Scientist: The target is ribosome-binding factor A from Clostridia: MGYRANRLGEEIKRIVTDLLRTEIKDPRISPFTTVTEVDVSKDLRYAKIYVSVLGEREEQQRTLEGLQNASGFIRSELGKQIRLRYNPEITFCLDSSIQHGLKINQILHDLAKEQE

The starting design is a 93-residue minibinder: NFFAGFSKGEEREIKKGLRAFIKKLEAFIPDQYDFLDFFKSRVKYYEAKVKADPGDQDAIAKAAMYKRLVKIAKAYLAYANNILKNFKELLAQ

Where do they meet?

Colleague: Two binder helices cover a site running from the target's Lys13 and Arg21, across its Pro31–Phe32 loop and Thr34–Thr36 strand, to the helix bearing Ile98, Leu102 and Asn105. The structures and binding effects are computed, not measured, and could be mistaken.

Scientist: Binder Asp34 grazes target Arg21. Does D34E improve recognition?

Colleague: No, predicted recognition is unaffected. The longer glutamate forms a salt bridge with that arginine, to no evident benefit.

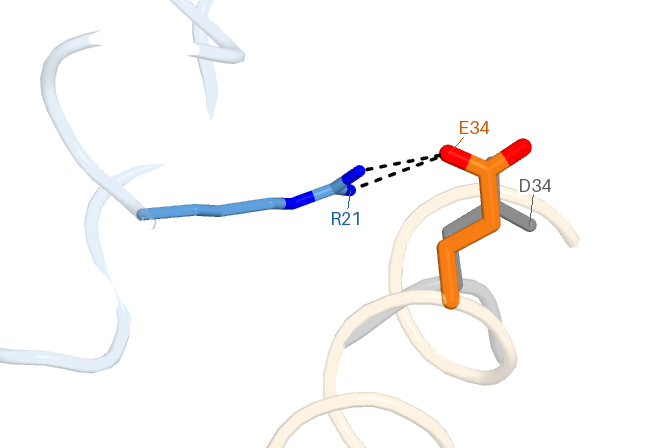
D34E beside target Arg21, with the old side chain gray, the new one orange and target residues blue. In every panel, a dashed line is a polar contact in that particular model; the discussion ignores those that don't recur across predictions.

Scientist: Binder Arg12 has no lasting target contact. Would R12K hurt binding?

Colleague: No, likely no real effect. Lysine keeps the charge and also stays off the target.

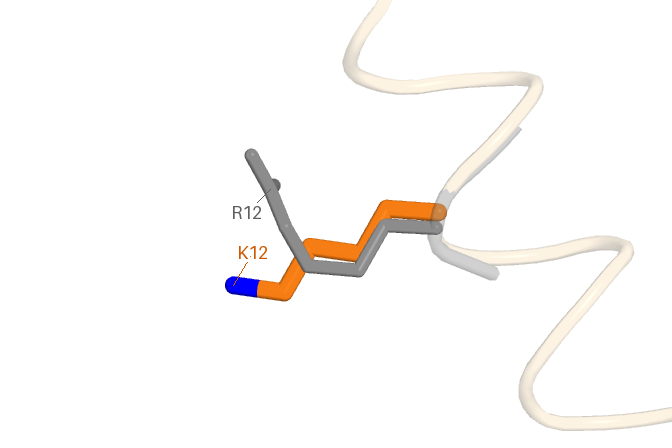
R12K, with no target residue near enough to draw.

Scientist: Binder Phe6, in a loop, brushes target Leu111 and Gln115. What happens with F6V?

Colleague: Predicted binding stays put. Valine loses those contacts, suggesting they contribute little.

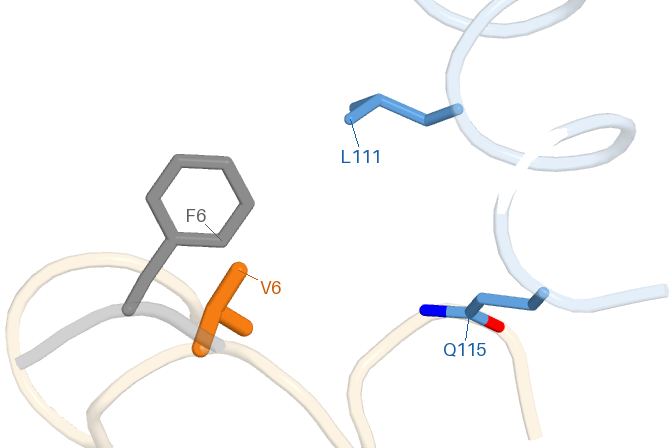
F6V with target Leu111 and Gln115.

Scientist: Binder Phe38 rests against target Arg21. Would the F38E mutant outcompete the running best?

Colleague: Plausibly not; they are predicted to be evenly matched. Glutamate hardly reaches the arginine, despite its opposite charge.

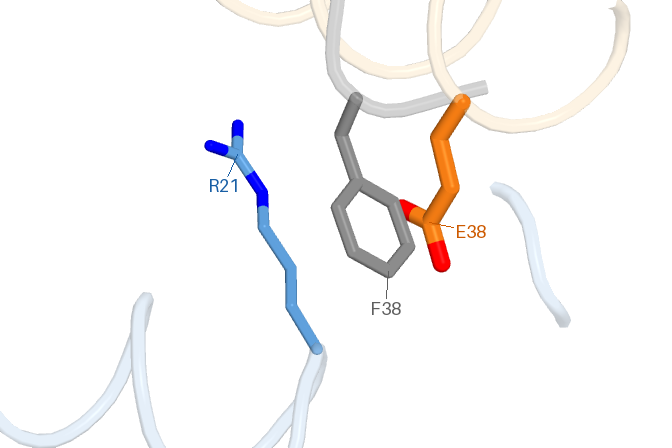
F38E with target Arg21.

Scientist: Explain what F21M with F38V does. In the binder's first helix, Phe21 lies against target Ile98 and Gly101, and Phe38 against target Arg21.

Colleague: The pair greatly impairs predicted binding, leaving no reliable bound arrangement. A ring may fill the space over glycine better than methionine, but neither change is isolated.

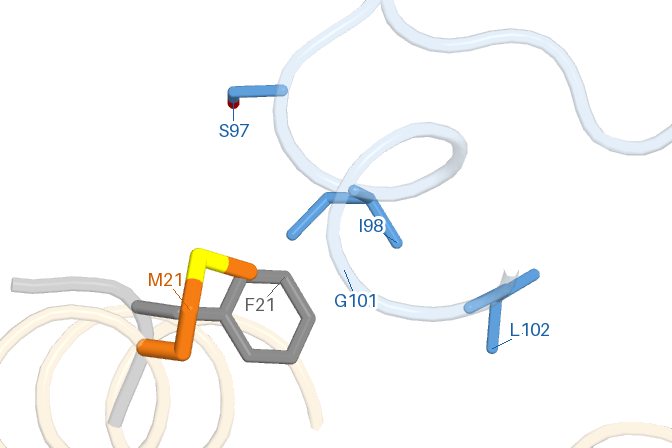
F21M with target Ser97, Ile98, Gly101 and Leu102.

Scientist: Is K24H with F38Y favourable? Binder Lys24 touches target Ser97, and Phe38 still meets target Arg21.

Colleague: No, it is predicted to be strongly unfavourable. The binder's placement becomes uncertain, so contacts cannot tell us which change is responsible.

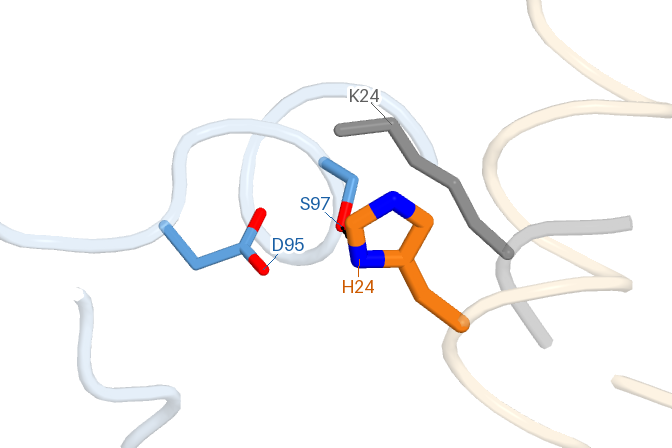
K24H with target Asp95 and Ser97.

Scientist: Binder Asp31 forms a salt bridge with target Lys13 and touches Thr34. Does D31Y improve recognition?

Colleague: No, modelled recognition is about the same. Tyrosine hydrogen-bonds to the lysine and keeps the threonine contact, perhaps an even trade. The start remains the running best.

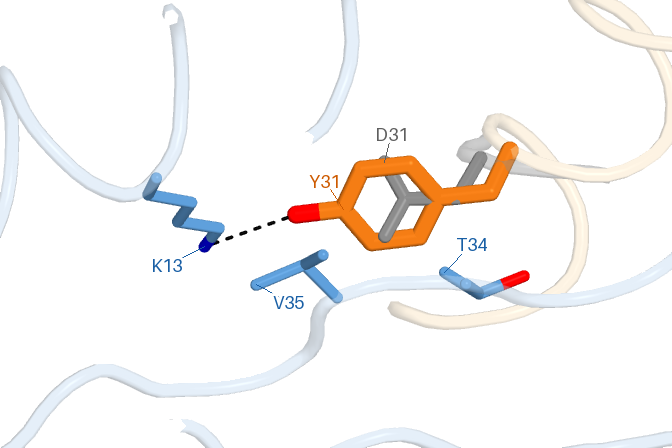
D31Y with target Lys13, Thr34 and Val35.

Scientist: Ile83, in the binder's second helix, presses against target Leu102 and Asn105. Would I83A hurt how it sticks?

Colleague: No, it is predicted to help greatly, and becomes the running best. Alanine keeps only the asparagine contact, but binder Leu25 and Tyr76 now reach target Leu102, and binder Tyr79 hydrogen-bonds to that leucine's backbone. Less bulk probably lets the helices settle closer, although contacts with target Leu108 and Ala112 are lost.

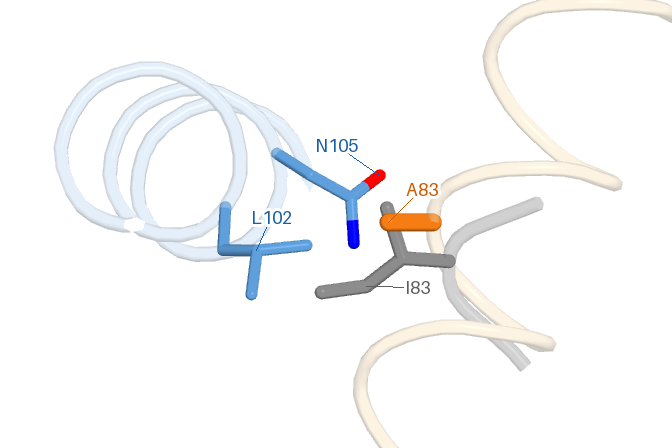
I83A with target Leu102 and Asn105.

Scientist: Phe28, in the binder's first helix, spans target Thr34, Thr36 and Ile98. What happens with F28Y?

Colleague: Predicted binding goes down. Tyrosine loses target Thr36, while binder Leu25 and Tyr76 leave target Leu102. The added hydroxyl may force the ring to shift.

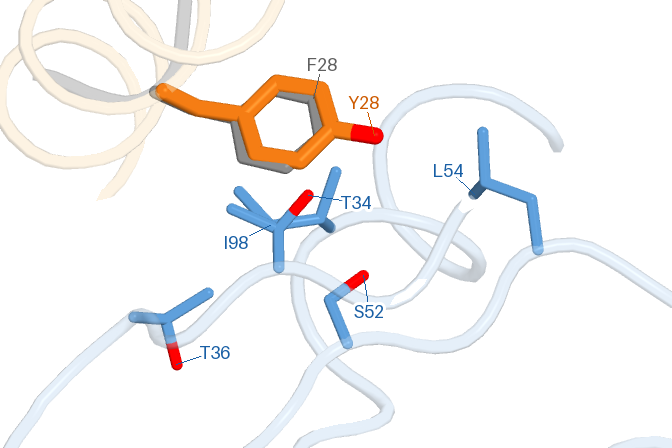
F28Y with target Thr34, Thr36, Ser52, Leu54 and Ile98.

Scientist: F28N with Y79R replaces that same ring and the tyrosine holding target Leu102. Would this mutant outcompete the running best?

Colleague: No, it is expected to lose. Asparagine hydrogen-bonds to target Thr34 and touches Ile98, while arginine only skims target Leu54 and Leu102. Binder Asp31 and Gln32 lose their polar links. Either change could be responsible.

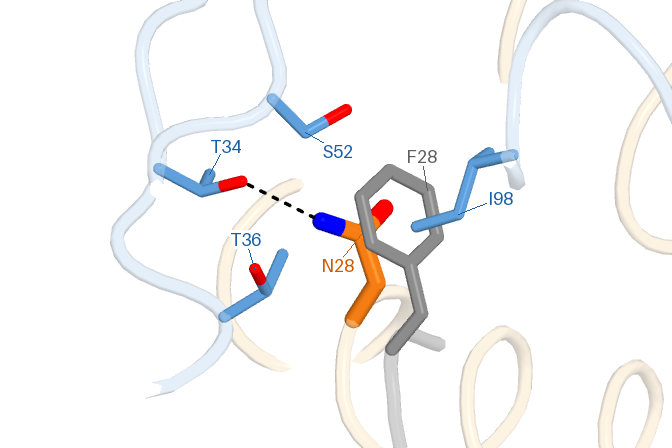
F28N with target Thr34, Thr36, Ser52 and Ile98.

Scientist: Explain what F28M alone does at that threonine and isoleucine patch.

Colleague: It severely impairs predicted binding, and no dependable complex emerges. Methionine is hydrophobic, but its flexible chain probably cannot replace a flat ring.

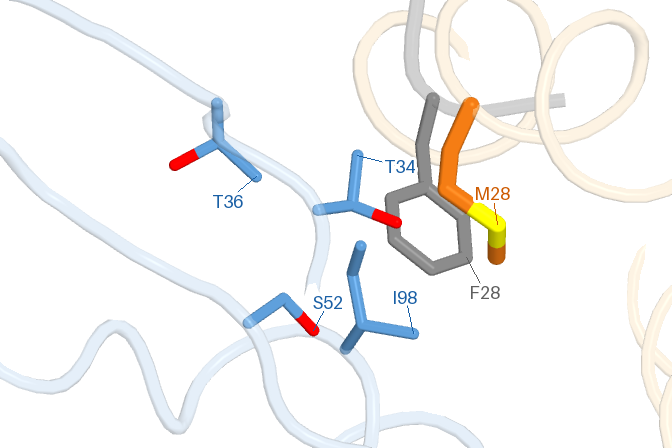
F28M with target Thr34, Thr36, Ser52 and Ile98.

Scientist: Is F28L, facing the same patch, favourable?

Colleague: No, the prediction is very unfavourable, again without a trustworthy placement. Leucine may be too short to span the target's strand and helix.

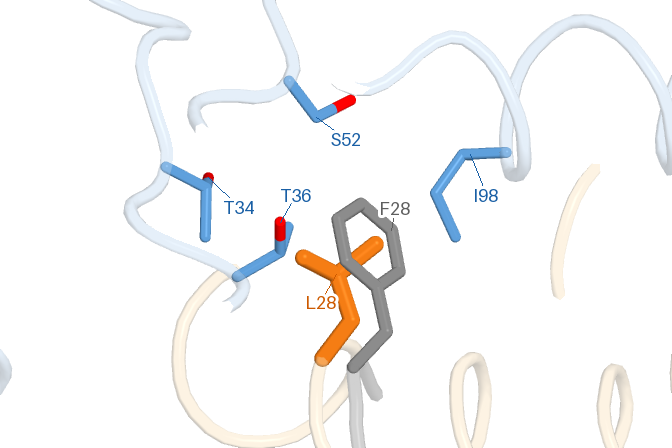
F28L with target Thr34, Thr36, Ser52 and Ile98.

Scientist: Binder Tyr79 leans on target Leu102 and hydrogen-bonds to its backbone. Does Y79Q improve recognition?

Colleague: Yes, predicted recognition improves, so it joins I83A in the running best. Glutamine keeps the packing without the backbone bond, and binder Leu25 leaves that leucine. Binder Asn82 gains a hydrogen bond to target Asn105, possibly because the slimmer side chain lets the helix adjust.

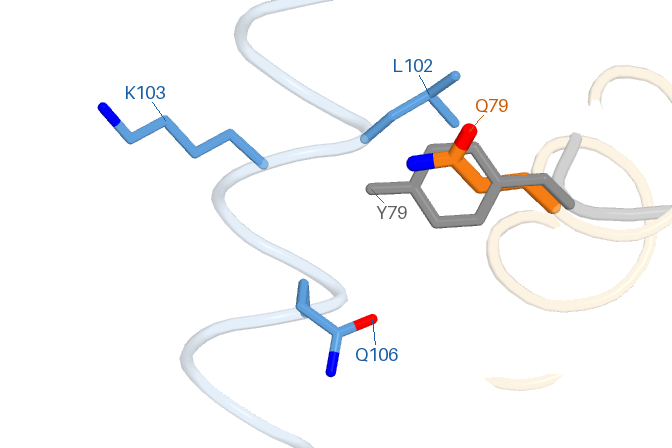
Y79Q with target Leu102, Lys103 and Gln106.

Scientist: Leu69, in the binder's second helix, covers target Pro31 and Phe32. Would L69E hurt?

Colleague: Yes, it's predicted to hurt. Both contacts persist, but holding a charge against this nonpolar loop probably costs favourable interactions with water.

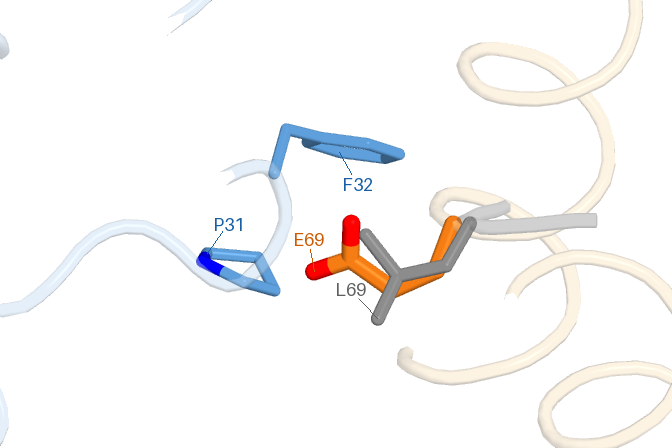
L69E with target Pro31 and Phe32.

Scientist: Binder Tyr76 touches target Leu54 and Leu102, and binder Ala83 touches target Asn105. What happens with Y76F plus A83Q?

Colleague: Predicted binding falls sharply. Phenylalanine keeps both leucines, while glutamine switches to target Leu102. A salt bridge to target Asp95 and the hydrogen bond to Asn105 disappear. Renewed crowding at position 83 is plausible, though the missing hydroxyl could also matter.

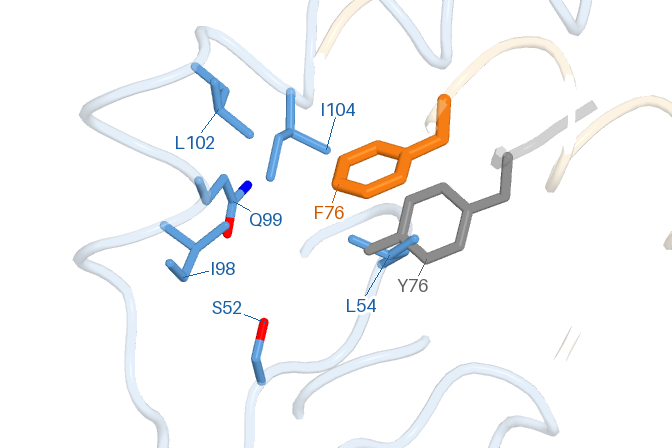
Y76F with target residues including Leu54, Gln99 and Leu102.

Scientist: Binder Lys24 now pairs with target Asp95, hydrogen-bonds to Ser97 and touches Ile98; binder Leu69 covers the target's Pro31–Phe32 loop. Would K24H with L69F outcompete the running best?

Colleague: No, it is expected to lose. Both keep their partners, but histidine turns the salt bridge into a hydrogen bond, and binder Ala73 leaves target Phe32. Lost charge, added bulk or both may explain it.

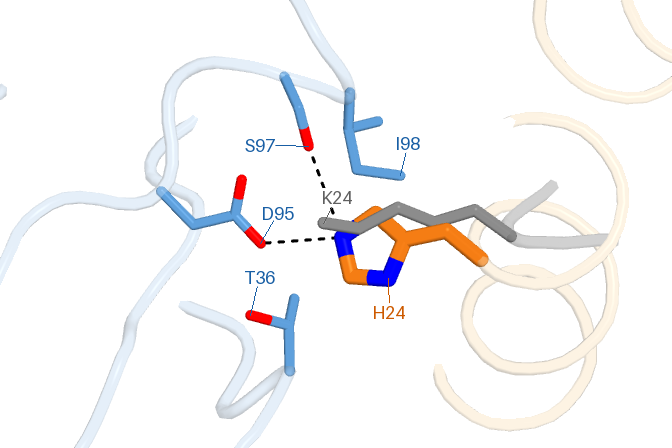
K24H with target Thr36, Asp95, Ser97 and Ile98.

Scientist: Explain what A27R with F35A does. In the binder's first helix, Ala27 has no stable target contact, while Phe35 sits against target Arg21, Thr33 and Thr34.

Colleague: The pair enhances predicted binding, and both are carried forward. Arginine makes no lasting contact and alanine just brushes target Arg21. Binder Tyr76 gains a hydrogen bond to target Gln99, while binder Lys24 leaves target Ile98. These contacts don't clearly explain the gain, and neither change can take sole credit.

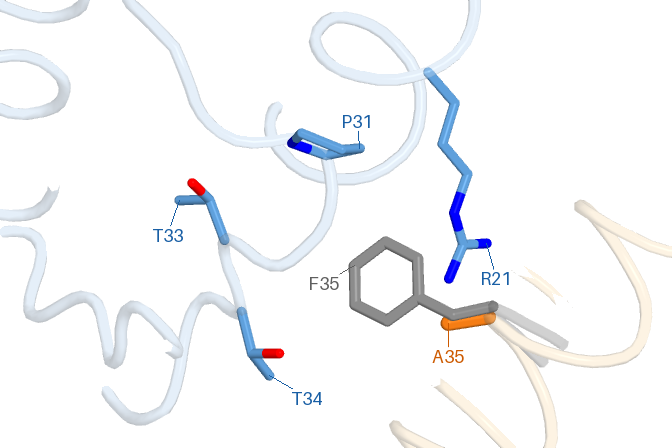
F35A with target Arg21, Pro31, Thr33 and Thr34.

Scientist: Binder Ala80 scarcely reaches target Leu102. Is A80L favourable?

Colleague: It is predicted to be neutral, so alanine stays. Leucine fits against target Leu102 and contacts appear elsewhere, but the hydrogen bond to target Gln99 goes, perhaps cancelling the benefit.

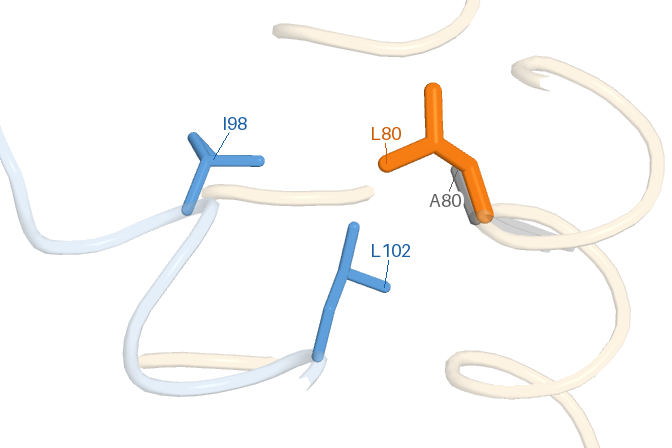
A80L with target Ile98 and Leu102.

Scientist: Which design is best overall?

Colleague: The one carrying A27R, F35A, Y79Q and I83A, predicted to bind far better than the start: NFFAGFSKGEEREIKKGLRAFIKKLERFIPDQYDALDFFKSRVKYYEAKVKADPGDQDAIAKAAMYKRLVKIAKAYLAQANNALKNFKELLAQ

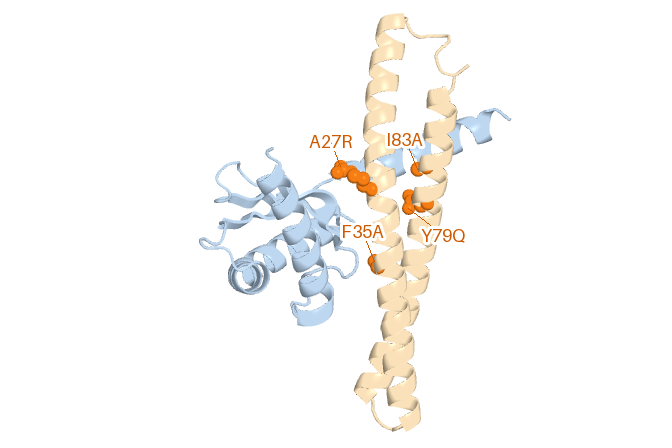
The final complex, with the target pale blue, the binder pale orange and side chains differing from the start as orange spheres.

Scientist: What does this target want from a binder?

Colleague: On the binder's first helix, the predictions favour phenylalanine at 28, bridging target Thr34, Thr36 and Ile98; tyrosine, methionine and leucine all fare worse. They also favour keeping binder Phe21 over target Gly101 and binder Lys24 beside target Asp95, though that evidence comes from paired changes. Positions 31, 34 and 38, facing target Lys13 and Arg21, tolerate the single changes tried, and arginine at 27 with alanine at 35 helps as a pair.

On the second helix, they favour leucine at 69 against the target's nonpolar loop, glutamine over tyrosine at 79 beside target Leu102, and a small alanine at 83 against target Asn105. Binder Tyr76 links target Leu54, Gln99 and Leu102 in the final model. The predictions argue against replacing the ring at 28, putting negative charge at 69, or crowding position 83.